# Editing a nanobody against a Polyangium four helix bundle protein

The target, a four helix bundle protein from Polyangium: MAGDAAGVAEQIERKDSDLARQLRRAMHSVALNTAEGAGNVAGHKRQRYQSALGSACEVLACIQVAQAMRYIGGVDARVLERMDHVIATLGRLVYRRTS

The starting nanobody, numbered sequentially along its chain: QVQLVESGGSLVQPGGSLRLSCAASGRTDSINAVGWFRQAPGKEREFVAAINLSDGSTNYADSAKGRFTLSRDNTKNTVYLQMNSLKPDDTAVYYCAAYATVDDYGKDRRRLYWGQGTQVTVSS

The two are predicted to dock like this:
């Protein structure tokens, strides 16, 4: 599951180690900030989830740049769907929604 | 090290057009790619379009295809997003991101930079 995004980073690294490093750092940051948000009080939860959302947007940007630079031929639709799901989920945690 | 400034965001009527600019300044050797993203109120940031500045090839999100066009001005380190046939759903803050080569103590390094955003509002 996490290996799908790691597989994209491996493909990028063959062409551009700087972009691959940025992608991996952003992916790690999503995981860390999401985990820390789950363990914190309400105010700190939002701050951690906001940081995770920013990192998820960075992951999206790195992947889209990699596609534009032709480092990857295309991104597996499942990877993009998971990224969209992660971003949407974090958005719900950061912003008030109907519930 | 590198600063991106978006401009051109405005209030327009449905069916109208806008041209957004993403201008890079600061210490940069080259811009390799530029992407546009947008974030509507209460929604997550999403991809709009990207351009490879080496070969001019472009990618567009489905929501942008046929209505938005990327172009560049090589003399100004500037990329433009021409947005036509605008709809209320296009209302968002638009962000550019640039993948730039910068000098890091004699080494070329590539880094992703973000602008601060420009507001586009499509409303009667």
């Amino acid at each position: 599951m996490a290996g799908d995004a790691a597989g994209v980073a491996e493909q990028i690294e063959r062409k551009d180690s700087d972009l691959a490093r940025q992608l991996r750092r952003a992916m790690h940051s999503v995981a860390l900030n999401t985990a820390e948000g789950a363990g914190n009080v309400a105010g700190h939860k939002r701050q951690r989830y906001q940081s995770a959302l920013g990192s998820a947007c960075e992951v999206l940007a790195c992947i889209q740049v990699a596609q534009a630079m032709r480092y990857i031929g295309g991104v597996d639709a499942r990877v993009l769907e998971r990224m969209d799901h992660v971003i949407a989920t974090l958005g719900r945690l950061v912003y008030r929604r109907t519930s | 090290q590198v600063q991106l400034v978006e401009s051109g965001g405005s209030l327009v009527q449905p069916g109208g057009s806008l041209r957004l600019s993403c201008a890079a300044s600061g210490r940069t050797d080259s811009i390799n790619a530029v992407g546009w993203f947008r974030q509507a109120p209460g929604k997550e940031r999403e991809f709009v379009a990207a351009i490879n500045l080496s070969d001019g090839s472009t990618n567009y999100a489905d929501s942008a295809k046929g209505r938005f066009t990327l172009s560049r001005d090589n003399t100004k380190n500037t990329v433009y997003l021409q947005m036509n046939s605008l709809k209320p759903d296009d209302t968002a803050v638009y962000y550019c991101a640039a993948y730039a080569t910068v000098d890091d103590y004699g080494k070329d390094r590539r880094r992703l930079y973000w602008g601060q955003g420009t507001q586009v509002t499509v409303s009667s």

No experiments stand behind what follows; structures and binding outcomes alike are predictions.

## The binder's loops around target A68 and M69

Step 1 was A33→L + R111→G. In CDR1, A33 rested against target M69, while R111 in CDR3 only grazed target Q22. In the prediction, the pair underperformed the starting design, which remained the reference. L33 reached target A68 as well as M69, but binder L112 lost contact with target A61. Either edit could have been responsible.

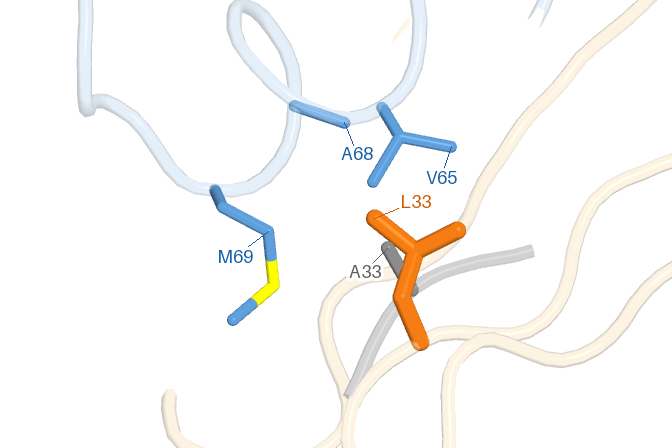
A33→L beside target V65, A68 and M69, with the old side chain gray, the new one orange and target residues blue. Dashes in these pictures mark polar contacts in a single prediction; a bond that most other predictions lack is treated as absent in the text.

Step 2 was N52→E, at a CDR2 residue that lay against target A68 and hydrogen-bonded to its backbone. Predicted binding was far lower, and no reliable pose emerged. A longer, negative side chain probably suits this spot poorly, since it cannot donate a hydrogen bond to a backbone carbonyl.

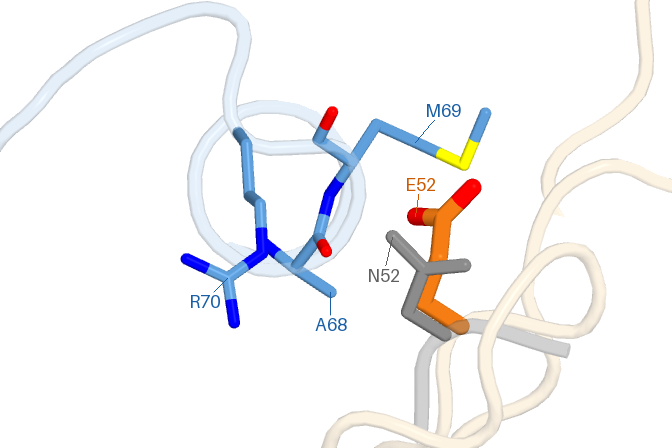
N52→E laid onto the earlier pose, near target A68, M69 and R70.

Step 3 tried N59→S in CDR2, where the asparagine brushed target Q67 and A68. Binding held about steady, per the model, and the reference stayed. Serine made no lasting contact, suggesting that the light touch had contributed little.

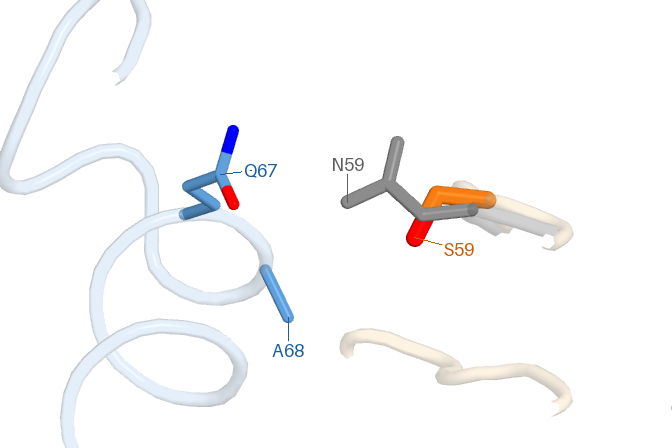
N59→S near target Q67 and A68.

Step 4 was D29→L, at a CDR1 position with no consistent target contact. Predicted binding was better than that of the reference, so this design replaced it. L29 made no consistent contact either, leaving the gain unexplained by the interface.

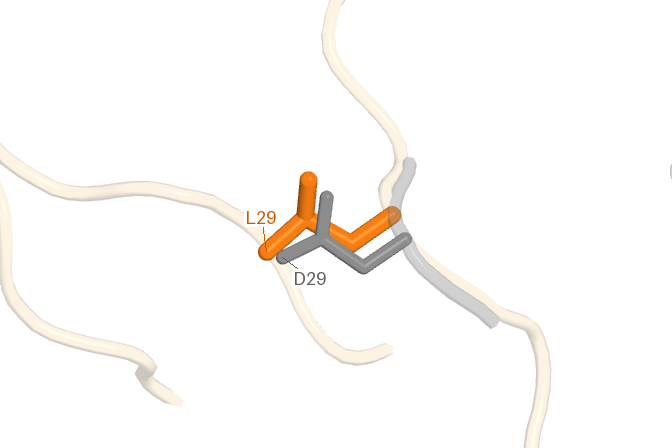
D29→L, with no target residue close enough to draw.

## CDR2 and the CDR3 patch around target L19

Step 5 combined N52→Y + R110→E. N52 still held the backbone of target A68. In CDR3, R110 formed a salt bridge with target D16, lay against D18 and bonded to it through the backbone. Computed binding worsened sharply, with no dependable pose. Glutamate would face two acidic target residues, and tyrosine might crowd A68, but the effects were not separated.

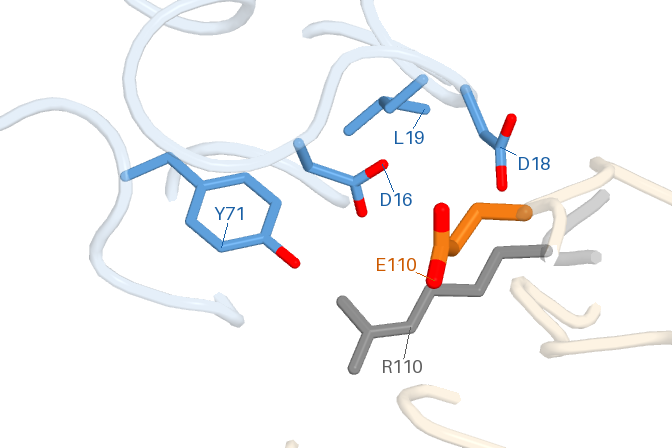
R110→E laid onto the earlier pose, near target D16, D18, L19 and Y71.

Step 6 was S57→T + L112→Q. S57 in CDR2 hydrogen-bonded to target R70; L112 in CDR3 touched target A61 and made a backbone hydrogen bond with Q22. The pair was predicted to fall far short of the reference and had no convincing pose. A polar amide on a largely nonpolar patch is a plausible cause, though threonine's extra methyl may also have mattered.

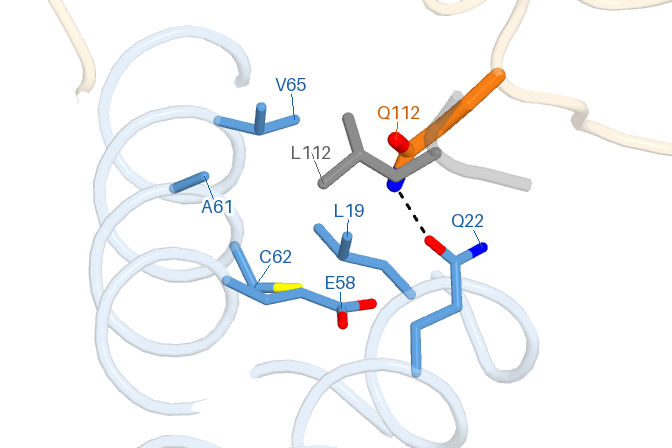
L112→Q among target L19, Q22, E58, A61, C62 and V65.

Step 7 was D104→Y, at a CDR3 residue without stable target contacts. Predicted binding was essentially unchanged, and the reference was retained. Tyrosine found no partner either, consistent with a position outside the interface.

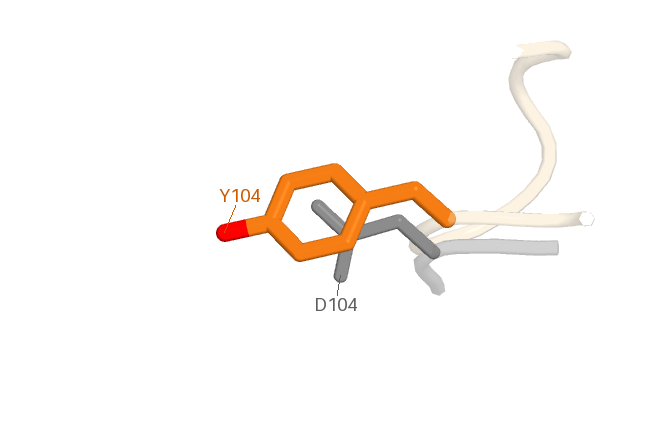
D104→Y, with no target residue within drawing range.

Step 8 tried Y99→D + R110→S. Y99 in CDR3 nestled against target D16, L19 and V65, hydrogen-bonding to D16 and the L19 backbone, while R110 paired with D16. Binding dropped steeply, per the model, and the pose became uncertain. Together the edits removed a ring and a positive charge and put an acid near target D16, which likely undid this patch.

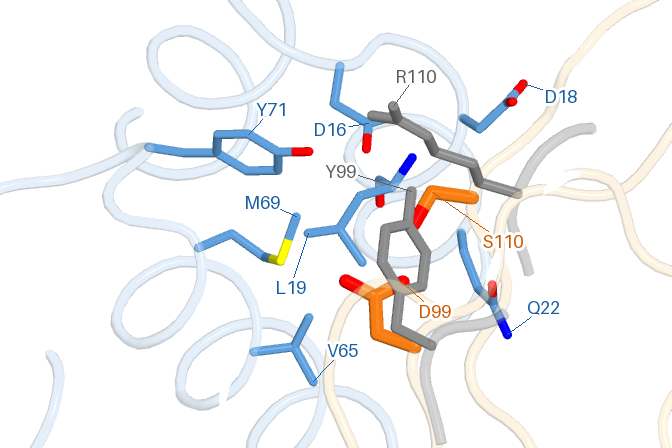
Y99→D + R110→S laid onto the earlier pose, near target D16, D18, L19, Q22, V65, M69 and Y71.

Step 9 was N52→D + D108→E + L112→F. N52 bonded to target A68, D108 in CDR3 skimmed D18, and L112 met A61 and Q22. Modelled binding was far worse than that of the reference.

D52 touched target M69 instead of A68, and E108 still only skimmed D18. F112 reached target L19, C62 and V65 but lost A61 and the Q22 bond. Elsewhere, binder N59 bonded to target Q64, Y99 reached M69, and R110 made a backbone bond with Q22. New contacts were evidently not enough. The acid at 52 is a suspect, given step 2, but the ring may also have been too bulky.

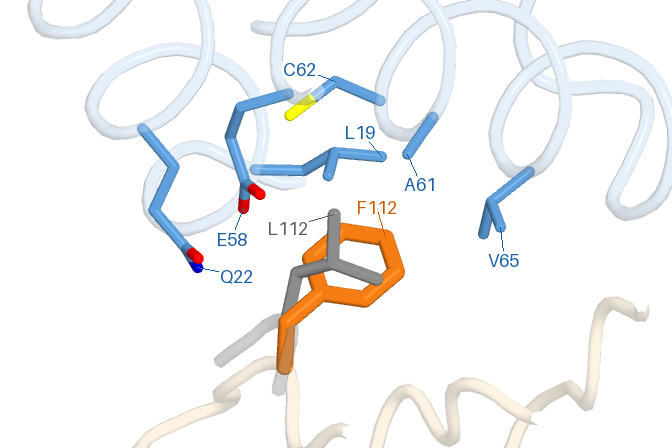
L112→F among target L19, Q22, E58, A61, C62 and V65.

Step 10 brought N52→G + D104→Y + L112→I. N52 and L112 had the same partners as before, and D104 had none. Predicted binding improved, and all three edits entered the reference.

I112 kept target A61 and the Q22 backbone bond while also fitting against L19, Q22, C62 and V65. G52 only grazed target A68, and Y104 remained without a partner. Binder D55 settled against target R70 and Y99 against M69, while S57 lost its hydrogen bond to R70. Since D104→Y alone had been neutral, the likelier sources are isoleucine's fit and the room freed by glycine. The asparagine's hydrogen bond was dispensable in this combination.

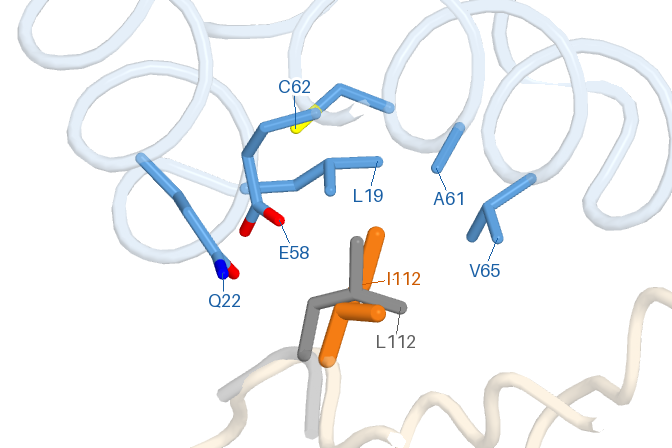
L112→I among target L19, Q22, E58, A61, C62 and V65.

Step 11 was N59→Y + I112→D. N59 lightly touched target Q67 and A68, and I112 filled the patch between target L19, A61, C62 and V65. The pair badly underperformed the reference in the prediction, with no trustworthy pose. Burying a carboxylate there would probably be costly, although tyrosine at 59 was never tested alone.

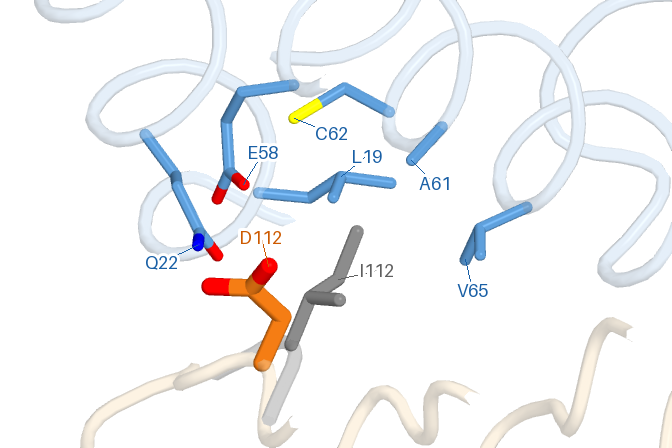
I112→D laid onto the earlier pose, among target L19, Q22, E58, A61, C62 and V65.

## CDR1 and CDR3 along target M69, D16 and E58

Step 12 was N32→D + D108→P. N32 in CDR1 leaned on target M69, and D108 was just within reach of target D18. Predicted binding was higher, making this the new reference.

D32 kept the M69 contact, and P108 had no regular partner. Binder R111 gained a salt bridge to target E58, while R110 lost its backbone bond to D18. Proline may have reshaped the loop or relieved repulsion from D18, but neither edit can be credited alone.

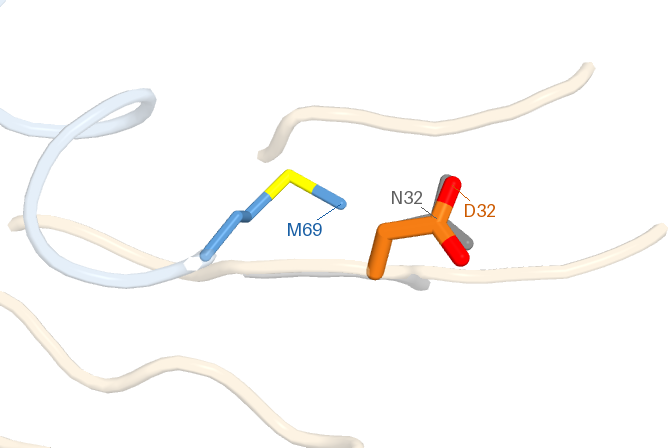
N32→D beside target M69.

Step 13 tried S57→G + Y99→T. S57 lay against target R70, while Y99 spanned target D16, L19, V65 and M69 with both hydrogen bonds intact. Binding fell heavily, per the model, and no pose was secure. Threonine is probably too short to cover the tyrosine's ground, though glycine may have loosened CDR2 too.

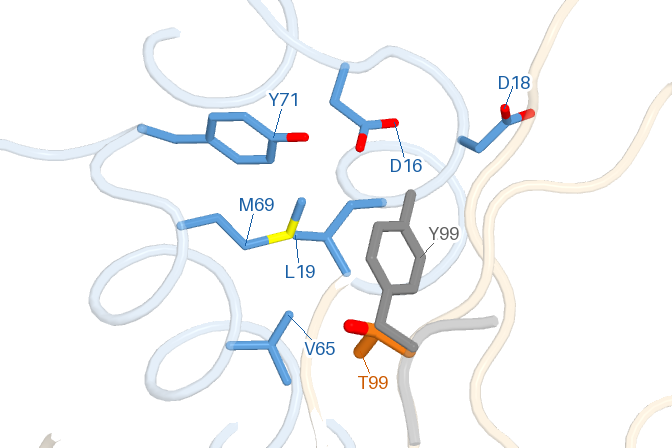
Y99→T laid onto the earlier pose, near target D16, D18, L19, V65, M69 and Y71.

Step 14 was L29→S + D32→N + Y99→E. L29 had no target partner, D32 touched target M69, and Y99 sat in its usual site. Computed binding was much worse than that of the reference. The binder adopted a different pose, with E99 forming a salt bridge to target R25 and hydrogen bonds to target S29 and N33. Binder S29 and N32 made no lasting contacts. Losing the ring plausibly released the original pose, though both CDR1 positions changed as well.

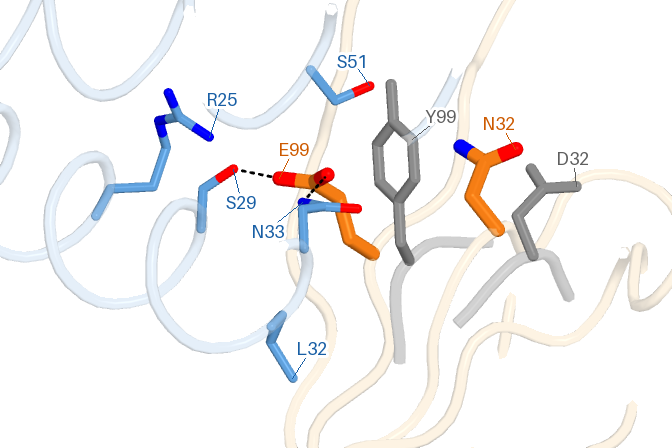
Y99→E + D32→N, with the old binder laid onto the new pose, near target R25, S29, L32, N33 and S51.

Step 15 was R110→Y alone, replacing the arginine that paired with target D16 and rested on D18. Predicted binding worsened greatly, and the binder could not be placed reliably. This single edit suggests that the acidic patch needs a positive partner, in keeping with the glutamate and serine variants.

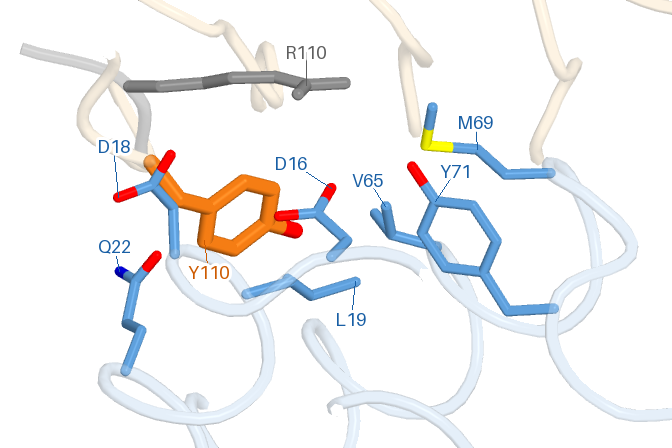
R110→Y laid onto the earlier pose, near target D16, D18, L19, Q22, V65, M69 and Y71.

Step 16 was R111→N, where the arginine lay along target Q22 and formed a salt bridge with E58. The variant was predicted to underperform the reference. N111 only brushed target R21 and Q22, while binder F47 picked up target L60. Asparagine probably lacked the reach and charge to engage E58.

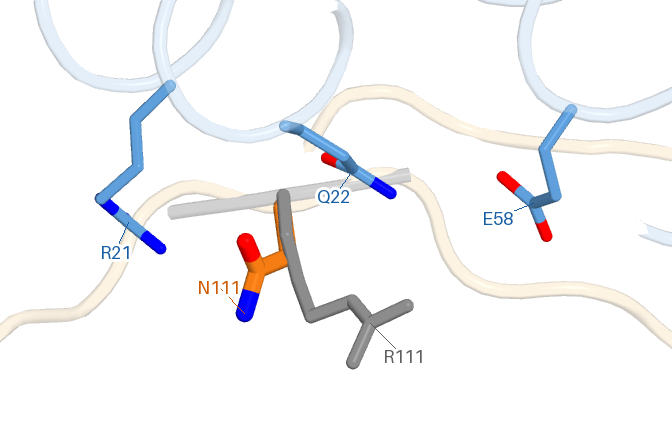
R111→N near target R21, Q22 and E58.

Step 17 was D32→S + Y99→T, changing two residues that touched target M69, with Y99 also holding D16, L19 and V65. Predicted binding was far lower, with no credible pose. Y99→T was shared with step 13, which points toward the tyrosine without isolating it.

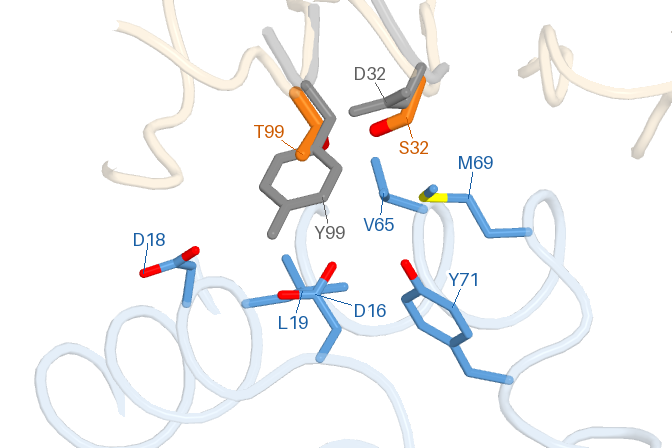
Y99→T + D32→S laid onto the earlier pose, near target D16, D18, L19, V65, M69 and Y71.

## The whole interface

The best design was the reference from step 12, carrying D29→L + N32→D + N52→G + D104→Y + D108→P + L112→I. It was predicted to bind far better than the start, with a confidently modelled interface.

Its sequence: QVQLVESGGSLVQPGGSLRLSCAASGRTLSIDAVGWFRQAPGKEREFVAAIGLSDGSTNYADSAKGRFTLSRDNTKNTVYLQMNSLKPDDTAVYYCAAYATVDYYGKPRRRIYWGQGTQVTVSS

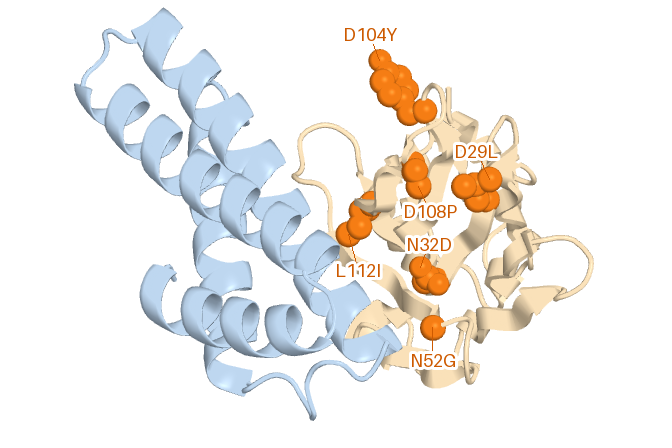
The final complex, with the target pale blue, the binder pale orange and side chains changed from the start as orange spheres.

The predictions favor a binder built around CDR3. Position 110 wants arginine against target D16 and D18, and 111 an arginine reaching target E58. Position 112 suits a branched, nonpolar side chain such as isoleucine among target L19, A61, C62 and V65. Tyrosine at 99 appears to link target D16 with L19, V65 and M69. The evidence at 99 and 112 comes only from combined edits.

Around that core, the favored design has glycine at 52 beside target A68, D55 paired with target R70, and D32 and A33 against target M69. The framework was never varied but also takes part: F37 meets target L60 and A61, F47 meets Q64, and W114 bonds to E58.

The predictions argue against acidic or bulky residues at 52, polar or aromatic ones at 112, and giving up the ring at 99 or either arginine. Extra contacts alone were a poor guide to predicted binding.